Interviewer: The target is the DUF6898 domain-containing protein from a Rhodospirillaceae bacterium.

Target sequence: MARNTRPGRGSQRGSGASYLVEFQVIGASVKVSAIDPVSLLEVSIVGPASASEAELSRLAVRKLEYMLRKKAAPPDTRPGIKV

Starting binder sequence: SRRRRAFVRRLAREGLRLFRAEVPDLRPASEPVIEEYRDPDGYEIAVYAQRVVVDGRPATFFVIYEVDDNTANAYIVYPDGSLRAREIDVAALQ

A model of the two together, with the target as the first chain:
Amino acid sequence: MARNTRPGRGSQRGSGASYLVEFQVIGASVKVSAIDPVSLLEVSIVGPASASEAELSRLAVRKLEYMLRKKAAPPDTRPGIKV
Amino acid sequence: SRRRRAFVRRLAREGLRLFRAEVPDLRPASEPVIEEYRDPDGYEIAVYAQRVVVDGRPATFFVIYEVDDNTANAYIVYPDGSLRAREIDVAALQ
Repeated sequence: MARNTRPGRGSQRGSGASYLVEFQVIGASVKVSAIDPVSLLEVSIVGPASASEAELSRLAVRKLEYMLRKKAAPPDTRPGIKV
Repeated sequence: SRRRRAFVRRLAREGLRLFRAEVPDLRPASEPVIEEYRDPDGYEIAVYAQRVVVDGRPATFFVIYEVDDNTANAYIVYPDGSLRAREIDVAALQ
């Protein structure tokens, strides 16, 4: 099914990846969780409740993608190693 | 707390500085409000909110400090829900 796990459910036209995005309102803020269903990595951000779901989802997905890249890298891949 | 609110005001000054590098006509339009939230598991956030005008457009400036992570982000949110966001280097402000 080409539309399985639709990106628009709880997400605001994110990166084009099939991530799960959930929203929890906390006063004037909202906690936004993004979950990669393959690796089960979950991150969250807290943003203003007045921001659109698309903007909030984009921020959460950006953090998730950053963390996925760090998880894939070896722990000691630091700048400054010379060949 | 009084100490945390003072630190959040310092974070807000830095957030405004960062945005003024992008949007030079950024002006306060209200007194700020600082609210703190804490859940039973010790997760804490502090929120600085202030109405602003950005290039003649009304908007709201926020700084959200996540205490457990020691991270802060600044936002400008427009009435249509669109936003600008910048990360604040909390360690540099100590």

Everything said here about structure or binding comes from computed models of the complex and the scores given to their interfaces, not from measurement.

The first edit is Y75→V, in strand 5 of the binder. What does it do?

Designer: The variant comes out behind in the prediction, so the starting design remains the baseline. Y75 lies over the target's G47, P48 and L59, and its side chain hydrogen-bonds to the backbone of V46. V75 keeps only the contact with P48. The likely reason is size: valine is greasy enough for this patch but too small to cover what an aromatic ring covers.

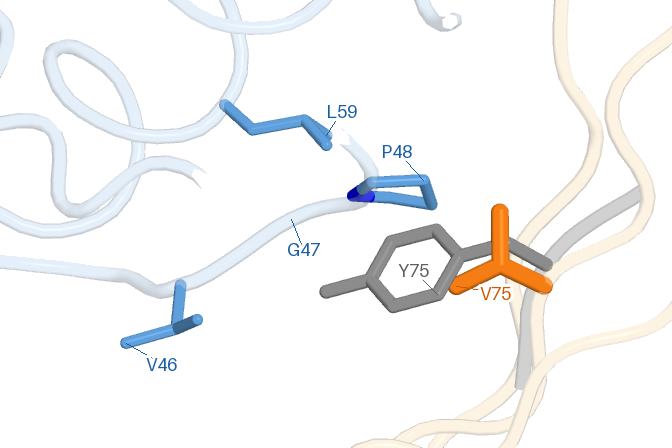
Close-up of Y75→V, with the old side chain in gray, the new one in orange and the target's V46, G47, P48 and L59 in blue. The close-ups each come from a single predicted structure, whose polar contacts are dashed; the text follows the consensus of the predictions, so the two can differ.

Interviewer: Now S82→G, in strand 6 of the binder. Does removing that small side chain matter?

Designer: Yes, predicted binding is weaker, and the baseline is unchanged. S82 makes only marginal contact with the target's E55, and G82 makes no lasting contact at all. Elsewhere, the binder's Y43 picks up the target's K31 and its L83 picks up A51, but these gains don't rescue the variant. Glycine has no side chain to offer and also makes a strand more flexible, which may be part of the cost.

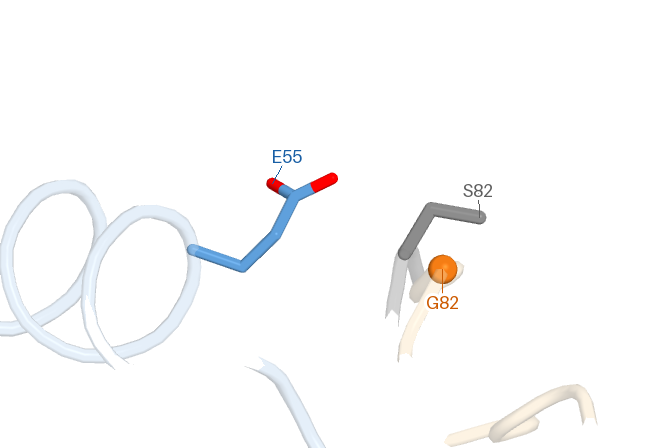
Close-up of S82→G beside the target's E55.

Interviewer: Y75→F returns to strand 5, keeping the ring but dropping the hydroxyl. How does it fare?

Designer: It comes out ahead in the prediction and becomes the new baseline. F75 gives up the hydrogen bond to the backbone of the target's V46 but still covers G47, P48 and L59. The binder's E66 now hydrogen-bonds to that same V46 backbone through its side chain. The ring probably matters more here than the hydroxyl. That accounts for the edit being tolerated better than it accounts for the gain.

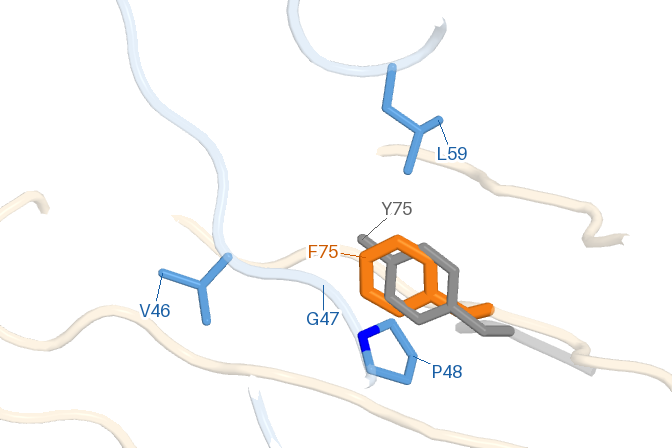
Close-up of Y75→F with the target's V46, G47, P48 and L59.

Interviewer: With F75 in place, the next edit is L83→F, in strand 6. Is a larger greasy side chain any help there?

Designer: The variant ranks level with the baseline, so L83 stays. L83 sits against the target's E55 and L59, and its backbone hydrogen-bonds to E55. F83 loses that bond but spreads over A51, E55, L56 and L59. The binder's I45 also gains contact with the target's I26, while F75 lets go of L59. The likeliest reading is a trade: more greasy surface covered, other contacts given up.

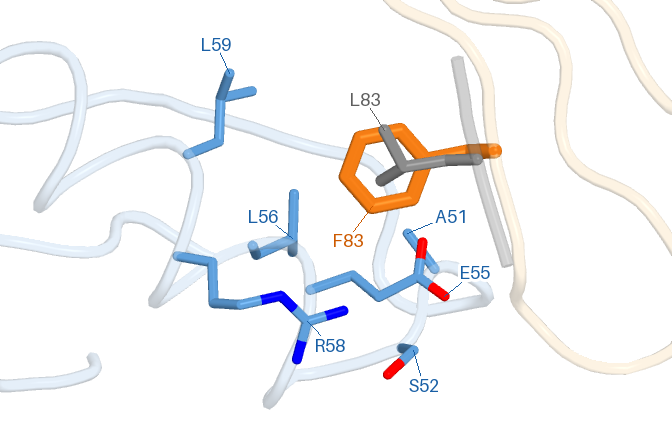
Close-up of L83→F with the target's A51, S52, E55, L56, R58 and L59.

Interviewer: S82→I puts a bulky side chain where serine is. What is the result?

Designer: Predicted binding is stronger, and I82 joins F75 in the baseline. S82 has only a light touch on the target's E55, whereas I82 rests firmly against it. Isoleucine is larger than serine, so it can probably cover the carbon part of the glutamate's side chain, even though it offers nothing to the charge at the end.

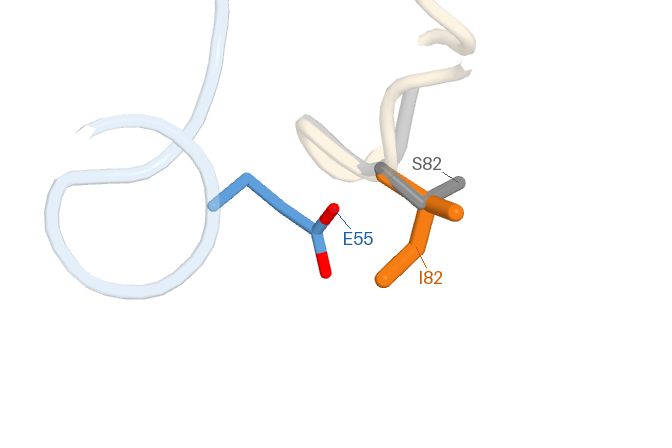
Close-up of S82→I beside the target's E55.

Interviewer: F62→W, in strand 4, swaps one aromatic side chain for a larger one. Does the extra size pay?

Designer: There is no clear change, so F62 is kept. F62 sits against the target's P48, and W62 holds that contact while also reaching A28. Both are flat, aromatic side chains of the sort that pair well with proline, which may be why they rank alike. The contacts don't show why the added reach to A28 brings no benefit.

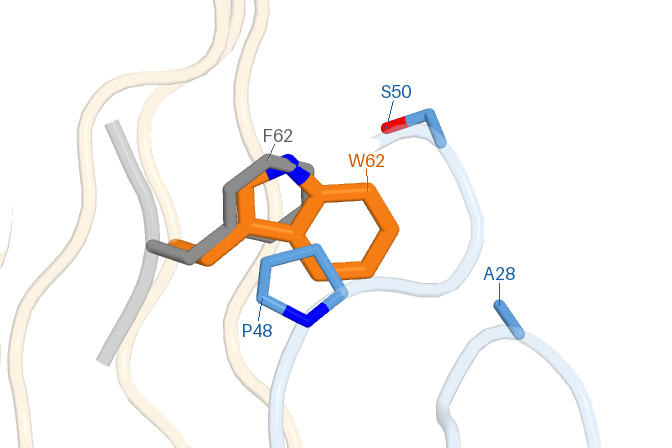
Close-up of F62→W with the target's A28, P48 and S50.

Interviewer: Two edits come together next: Y37→L in strand 2 plus P40→R in a nearby loop. What happens to the pair?

Designer: The pair comes out ahead in the prediction, and both edits enter the baseline. Y37 lies on the target's G27, while L37 sits on I26 instead. P40 has no lasting contact, and R40 only grazes the target's Q24. Leucine against isoleucine is a natural greasy match, which may contribute. Still, the edits arrive together, so the gain can't be assigned to either one.

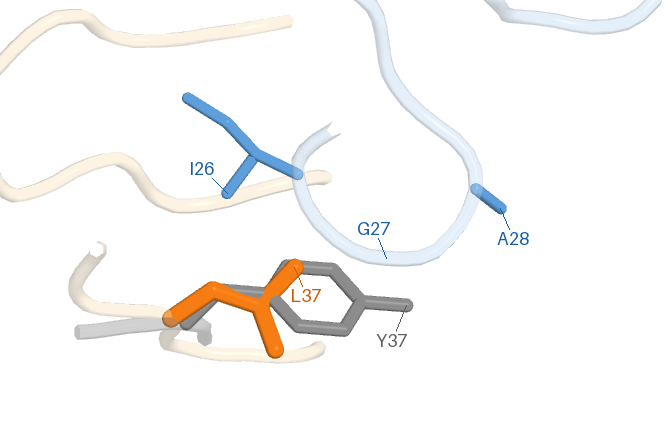
Close-up of the Y37→L side of the paired variant, with the target's I26, G27 and A28.

Interviewer: I64→R places a positive charge in the middle of strand 4. How does the variant rank?

Designer: It falls far behind the baseline, which keeps I64. That isoleucine covers the target's V46, G47 and P48. R64 has no position the model is sure of, so no dependable contact replaces the lost ones. A long, charged side chain is probably a poor substitute for a compact, greasy one on this largely nonpolar patch.

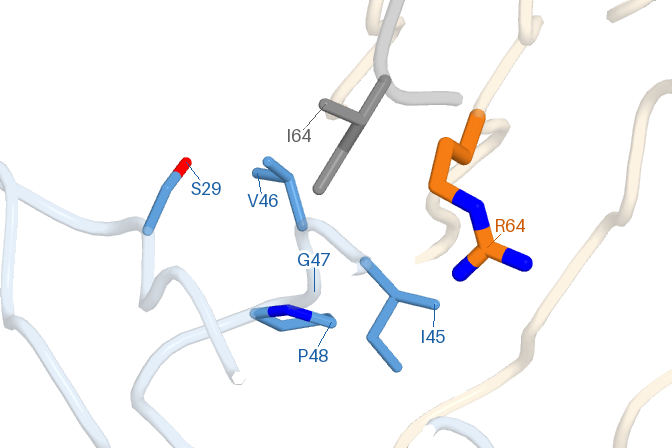
Close-up of I64→R with the target's S29, I45, V46, G47 and P48.

Interviewer: F75→Y restores the starting residue, now with I82, L37 and R40 around it. Does the hydroxyl help in this setting?

Designer: The two rank about the same, and F75 stays. Y75 regains the side-chain hydrogen bond to the backbone of the target's V46 and still covers G47, P48 and L59. The binder's L83 also gains contact with P48. On paper that is more contact for no gain. Perhaps the bond only repays the cost of burying a polar hydroxyl. Phenylalanine's earlier advantage over tyrosine therefore looks dependent on the rest of the design.

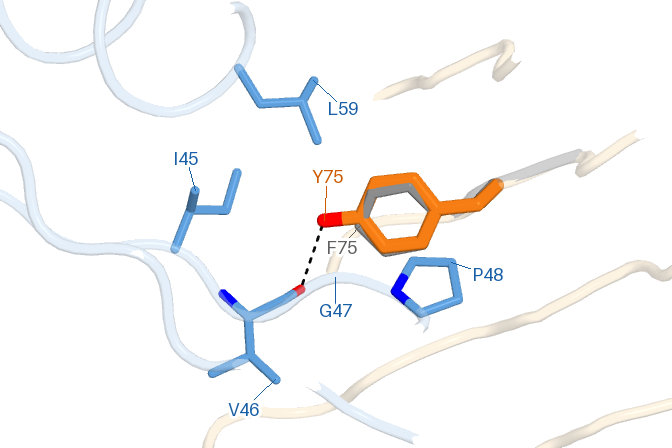
Close-up of F75→Y with the target's I45, V46, G47, P48 and L59.

Interviewer: A85→I enlarges a small side chain near the end of strand 6. What does the prediction say?

Designer: Predicted binding holds steady, so A85 stays in the baseline. A85 only brushes the target's L59, while I85 sits squarely against it. A greasy side chain meeting a leucine is sound chemistry, yet it earns nothing here, and the contacts don't say why.

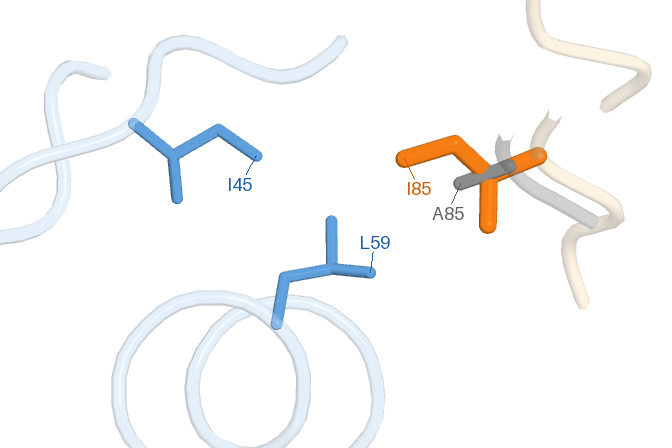
Close-up of A85→I with the target's I45 and L59.

Interviewer: R40→V takes the charge out of the loop but leaves L37 alone. Is the arginine needed?

Designer: Apparently not: the variant is on a par with the baseline, and R40 is simply retained. Both R40 and V40 have just a slight contact with the target's Q24. The positive charge therefore seems to do little at this spot. That doesn't settle the earlier pair, because replacing the original proline could still have mattered.

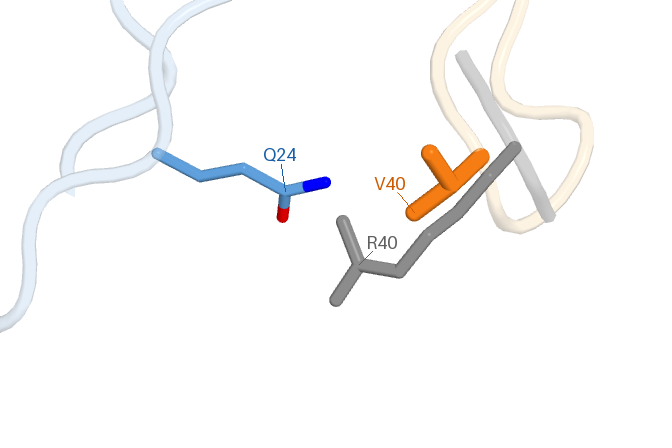
Close-up of R40→V beside the target's Q24.

Interviewer: Y43→F removes a hydroxyl in strand 3. Is that ring better off without it?

Designer: The prediction shows no real difference, and Y43 remains. Y43 lies along the target's K31. F43 does the same and adds contact with I26 and V46. The ring is common to both, so it is probably the part that counts, with the hydroxyl optional. Why the wider contact brings no gain is not clear from the model.

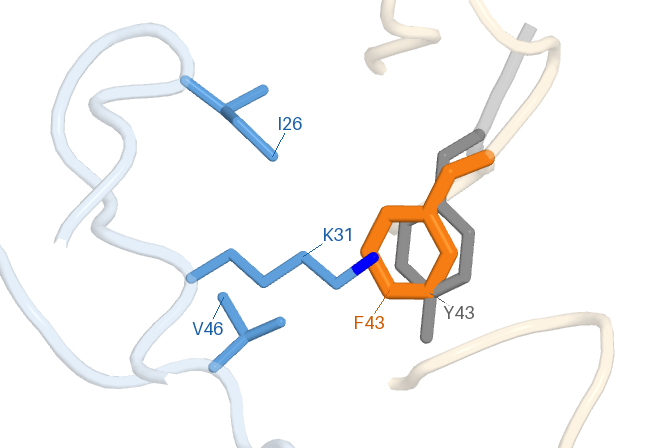
Close-up of Y43→F with the target's I26, K31 and V46.

Interviewer: F75→Q puts a polar, non-aromatic side chain at that strand 5 position. What follows?

Designer: Predicted binding is far weaker, and the baseline keeps F75. Q75 does hydrogen-bond through its side chain to the backbone of the target's V46, but the packing against G47, P48 and L59 is gone. The binder's I64 also loses P48, while A85 gains L59. A single hydrogen bond probably can't stand in for a greasy ring over this patch.

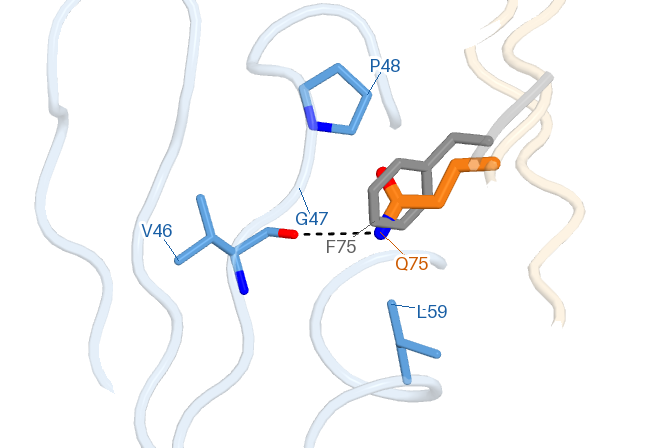
Close-up of F75→Q with the target's V46, G47, P48 and L59.

Interviewer: L83→Y brings an aromatic ring with a hydroxyl to strand 6. Does position 83 accept it?

Designer: The variant ends up far behind, so L83 stays. L83 sits against the target's A51, E55 and L59. Y83 keeps A51 and E55, reaches L56, and hydrogen-bonds through its side chain to the backbone of E55, but it drops L59. The binder's E66 also gains contact with I45. Phenylalanine is tolerated here and keeps L59, so the polar hydroxyl, rather than the ring, is the likelier problem.

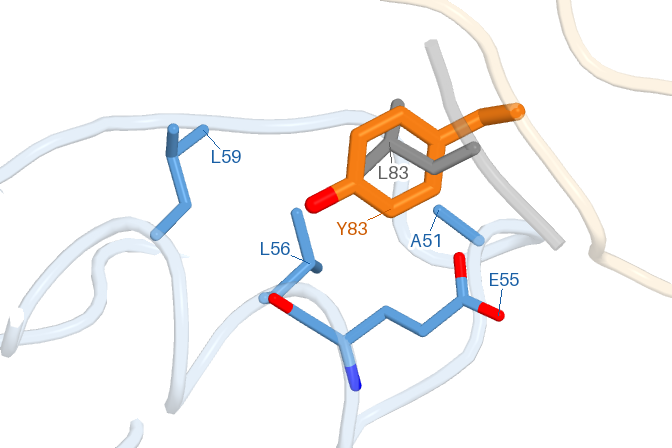
Close-up of L83→Y with the target's A51, E55, L56 and L59.

Interviewer: F62→H trades a greasy ring for a more polar one in strand 4. What changes?

Designer: Very little: the variant matches the baseline, and F62 is kept. Both F62 and H62 sit against the target's P48. Like tryptophan, histidine offers a flat aromatic ring, which is probably enough for this proline.

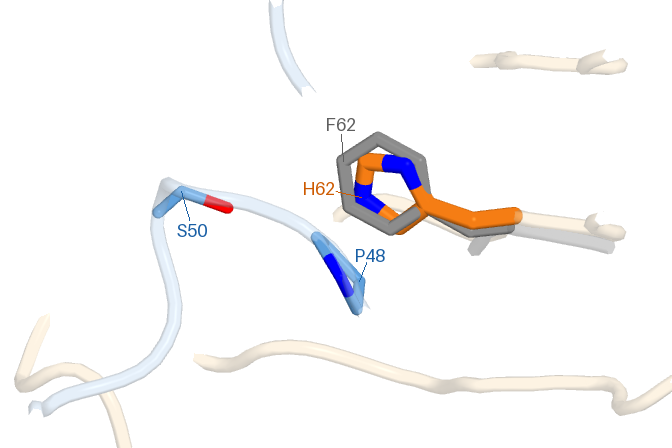
Close-up of F62→H with the target's P48 and S50.

Interviewer: Another pair: V77→Y in strand 5 plus L83→M in strand 6. How do they do together?

Designer: Together they come out far behind in the prediction, and neither is adopted. V77 covers the target's P48, S50 and A51, and L83 covers A51, E55 and L59. In the variant, the model can't place Y77 or M83 reliably. Tyrosine's bulk may be too much where valine fits, but nothing separates its effect from that of methionine.

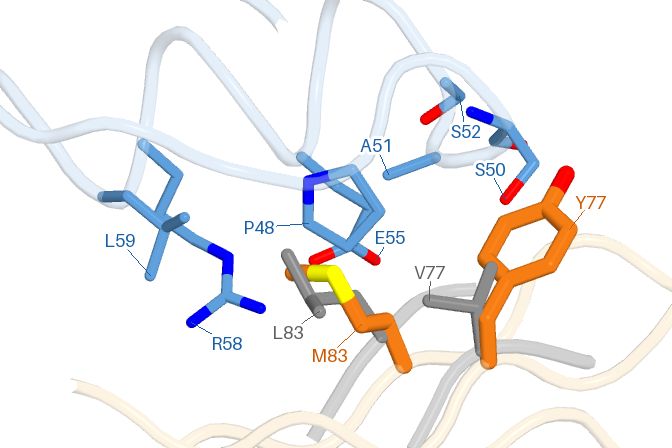
Close-up of V77→Y + L83→M, with the variant laid onto the earlier design's pose and the target's P48, S50, A51, S52, E55, R58 and L59 shown.

Interviewer: I82→K puts a positive charge close to the target's E55. Does the pairing help?

Designer: It makes no clear difference, so I82 stays. In this baseline I82 only skims E55, and K82 does the same. Opposite charges should attract, but the model shows no firm contact between them. Lysine probably does as well as isoleucine because both offer more side chain than serine or glycine.

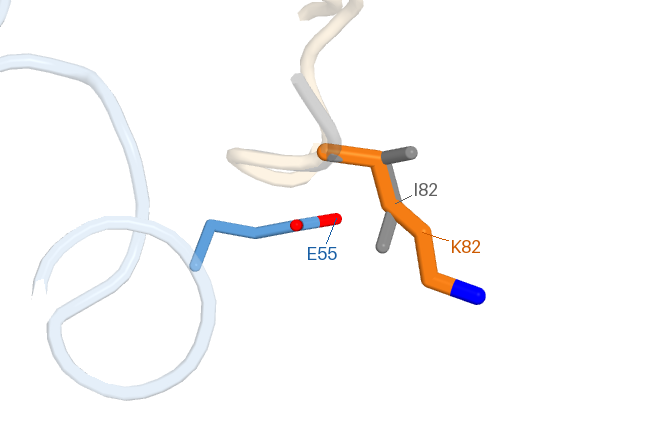
Close-up of I82→K beside the target's E55.

Interviewer: Which design is best overall, then?

Designer: The baseline carrying Y37→L, P40→R, Y75→F and S82→I. Its predicted binding is far stronger than that of the starting design, though whether it binds in reality is unknown.

Final binder sequence: SRRRRAFVRRLAREGLRLFRAEVPDLRPASEPVIEELRDRDGYEIAVYAQRVVVDGRPATFFVIYEVDDNTANAFIVYPDGILRAREIDVAALQ

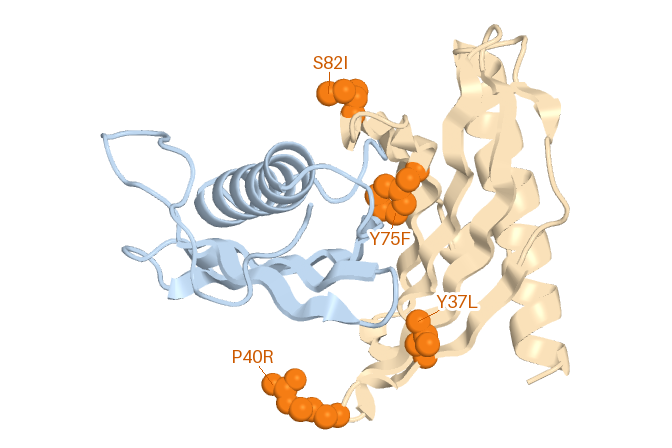
The whole final complex, with the target in pale blue, the binder in pale orange and the side chains that differ from the start as orange spheres.

Interviewer: What does this target want from a binder?

Designer: The predictions favor a greasy core on the binder's strands 4 to 6, set against the target's V46, G47, P48, A51 and L59. Position 75 needs an aromatic ring: phenylalanine and tyrosine both serve, valine is too small and glutamine fares far worse. Position 64 favors isoleucine and should not carry arginine. Position 83 takes leucine or phenylalanine but not tyrosine, and methionine is unresolved because it is tried only alongside V77→Y. For the same reason, keeping valine at 77 is the cautious choice rather than a proven need.

Position 62 wants a ring against P48, and phenylalanine, tryptophan and histidine rank alike. Position 43 is similar beside K31, with tyrosine and phenylalanine equal. At the edge, position 82 favors isoleucine or lysine near E55 over serine, with glycine to be avoided. Leucine at 37 suits I26, but its benefit is tied to the change at 40, where arginine and valine do equally well. Several modelled hydrogen bonds, from D39 to Q24, E66 to the backbone of V46, and G81 to S52 backbone to backbone, are worth preserving, though no edit tests those residues directly. Above all, the predictions favor covering the greasy patch first: an added hydrogen bond doesn't make up for lost packing.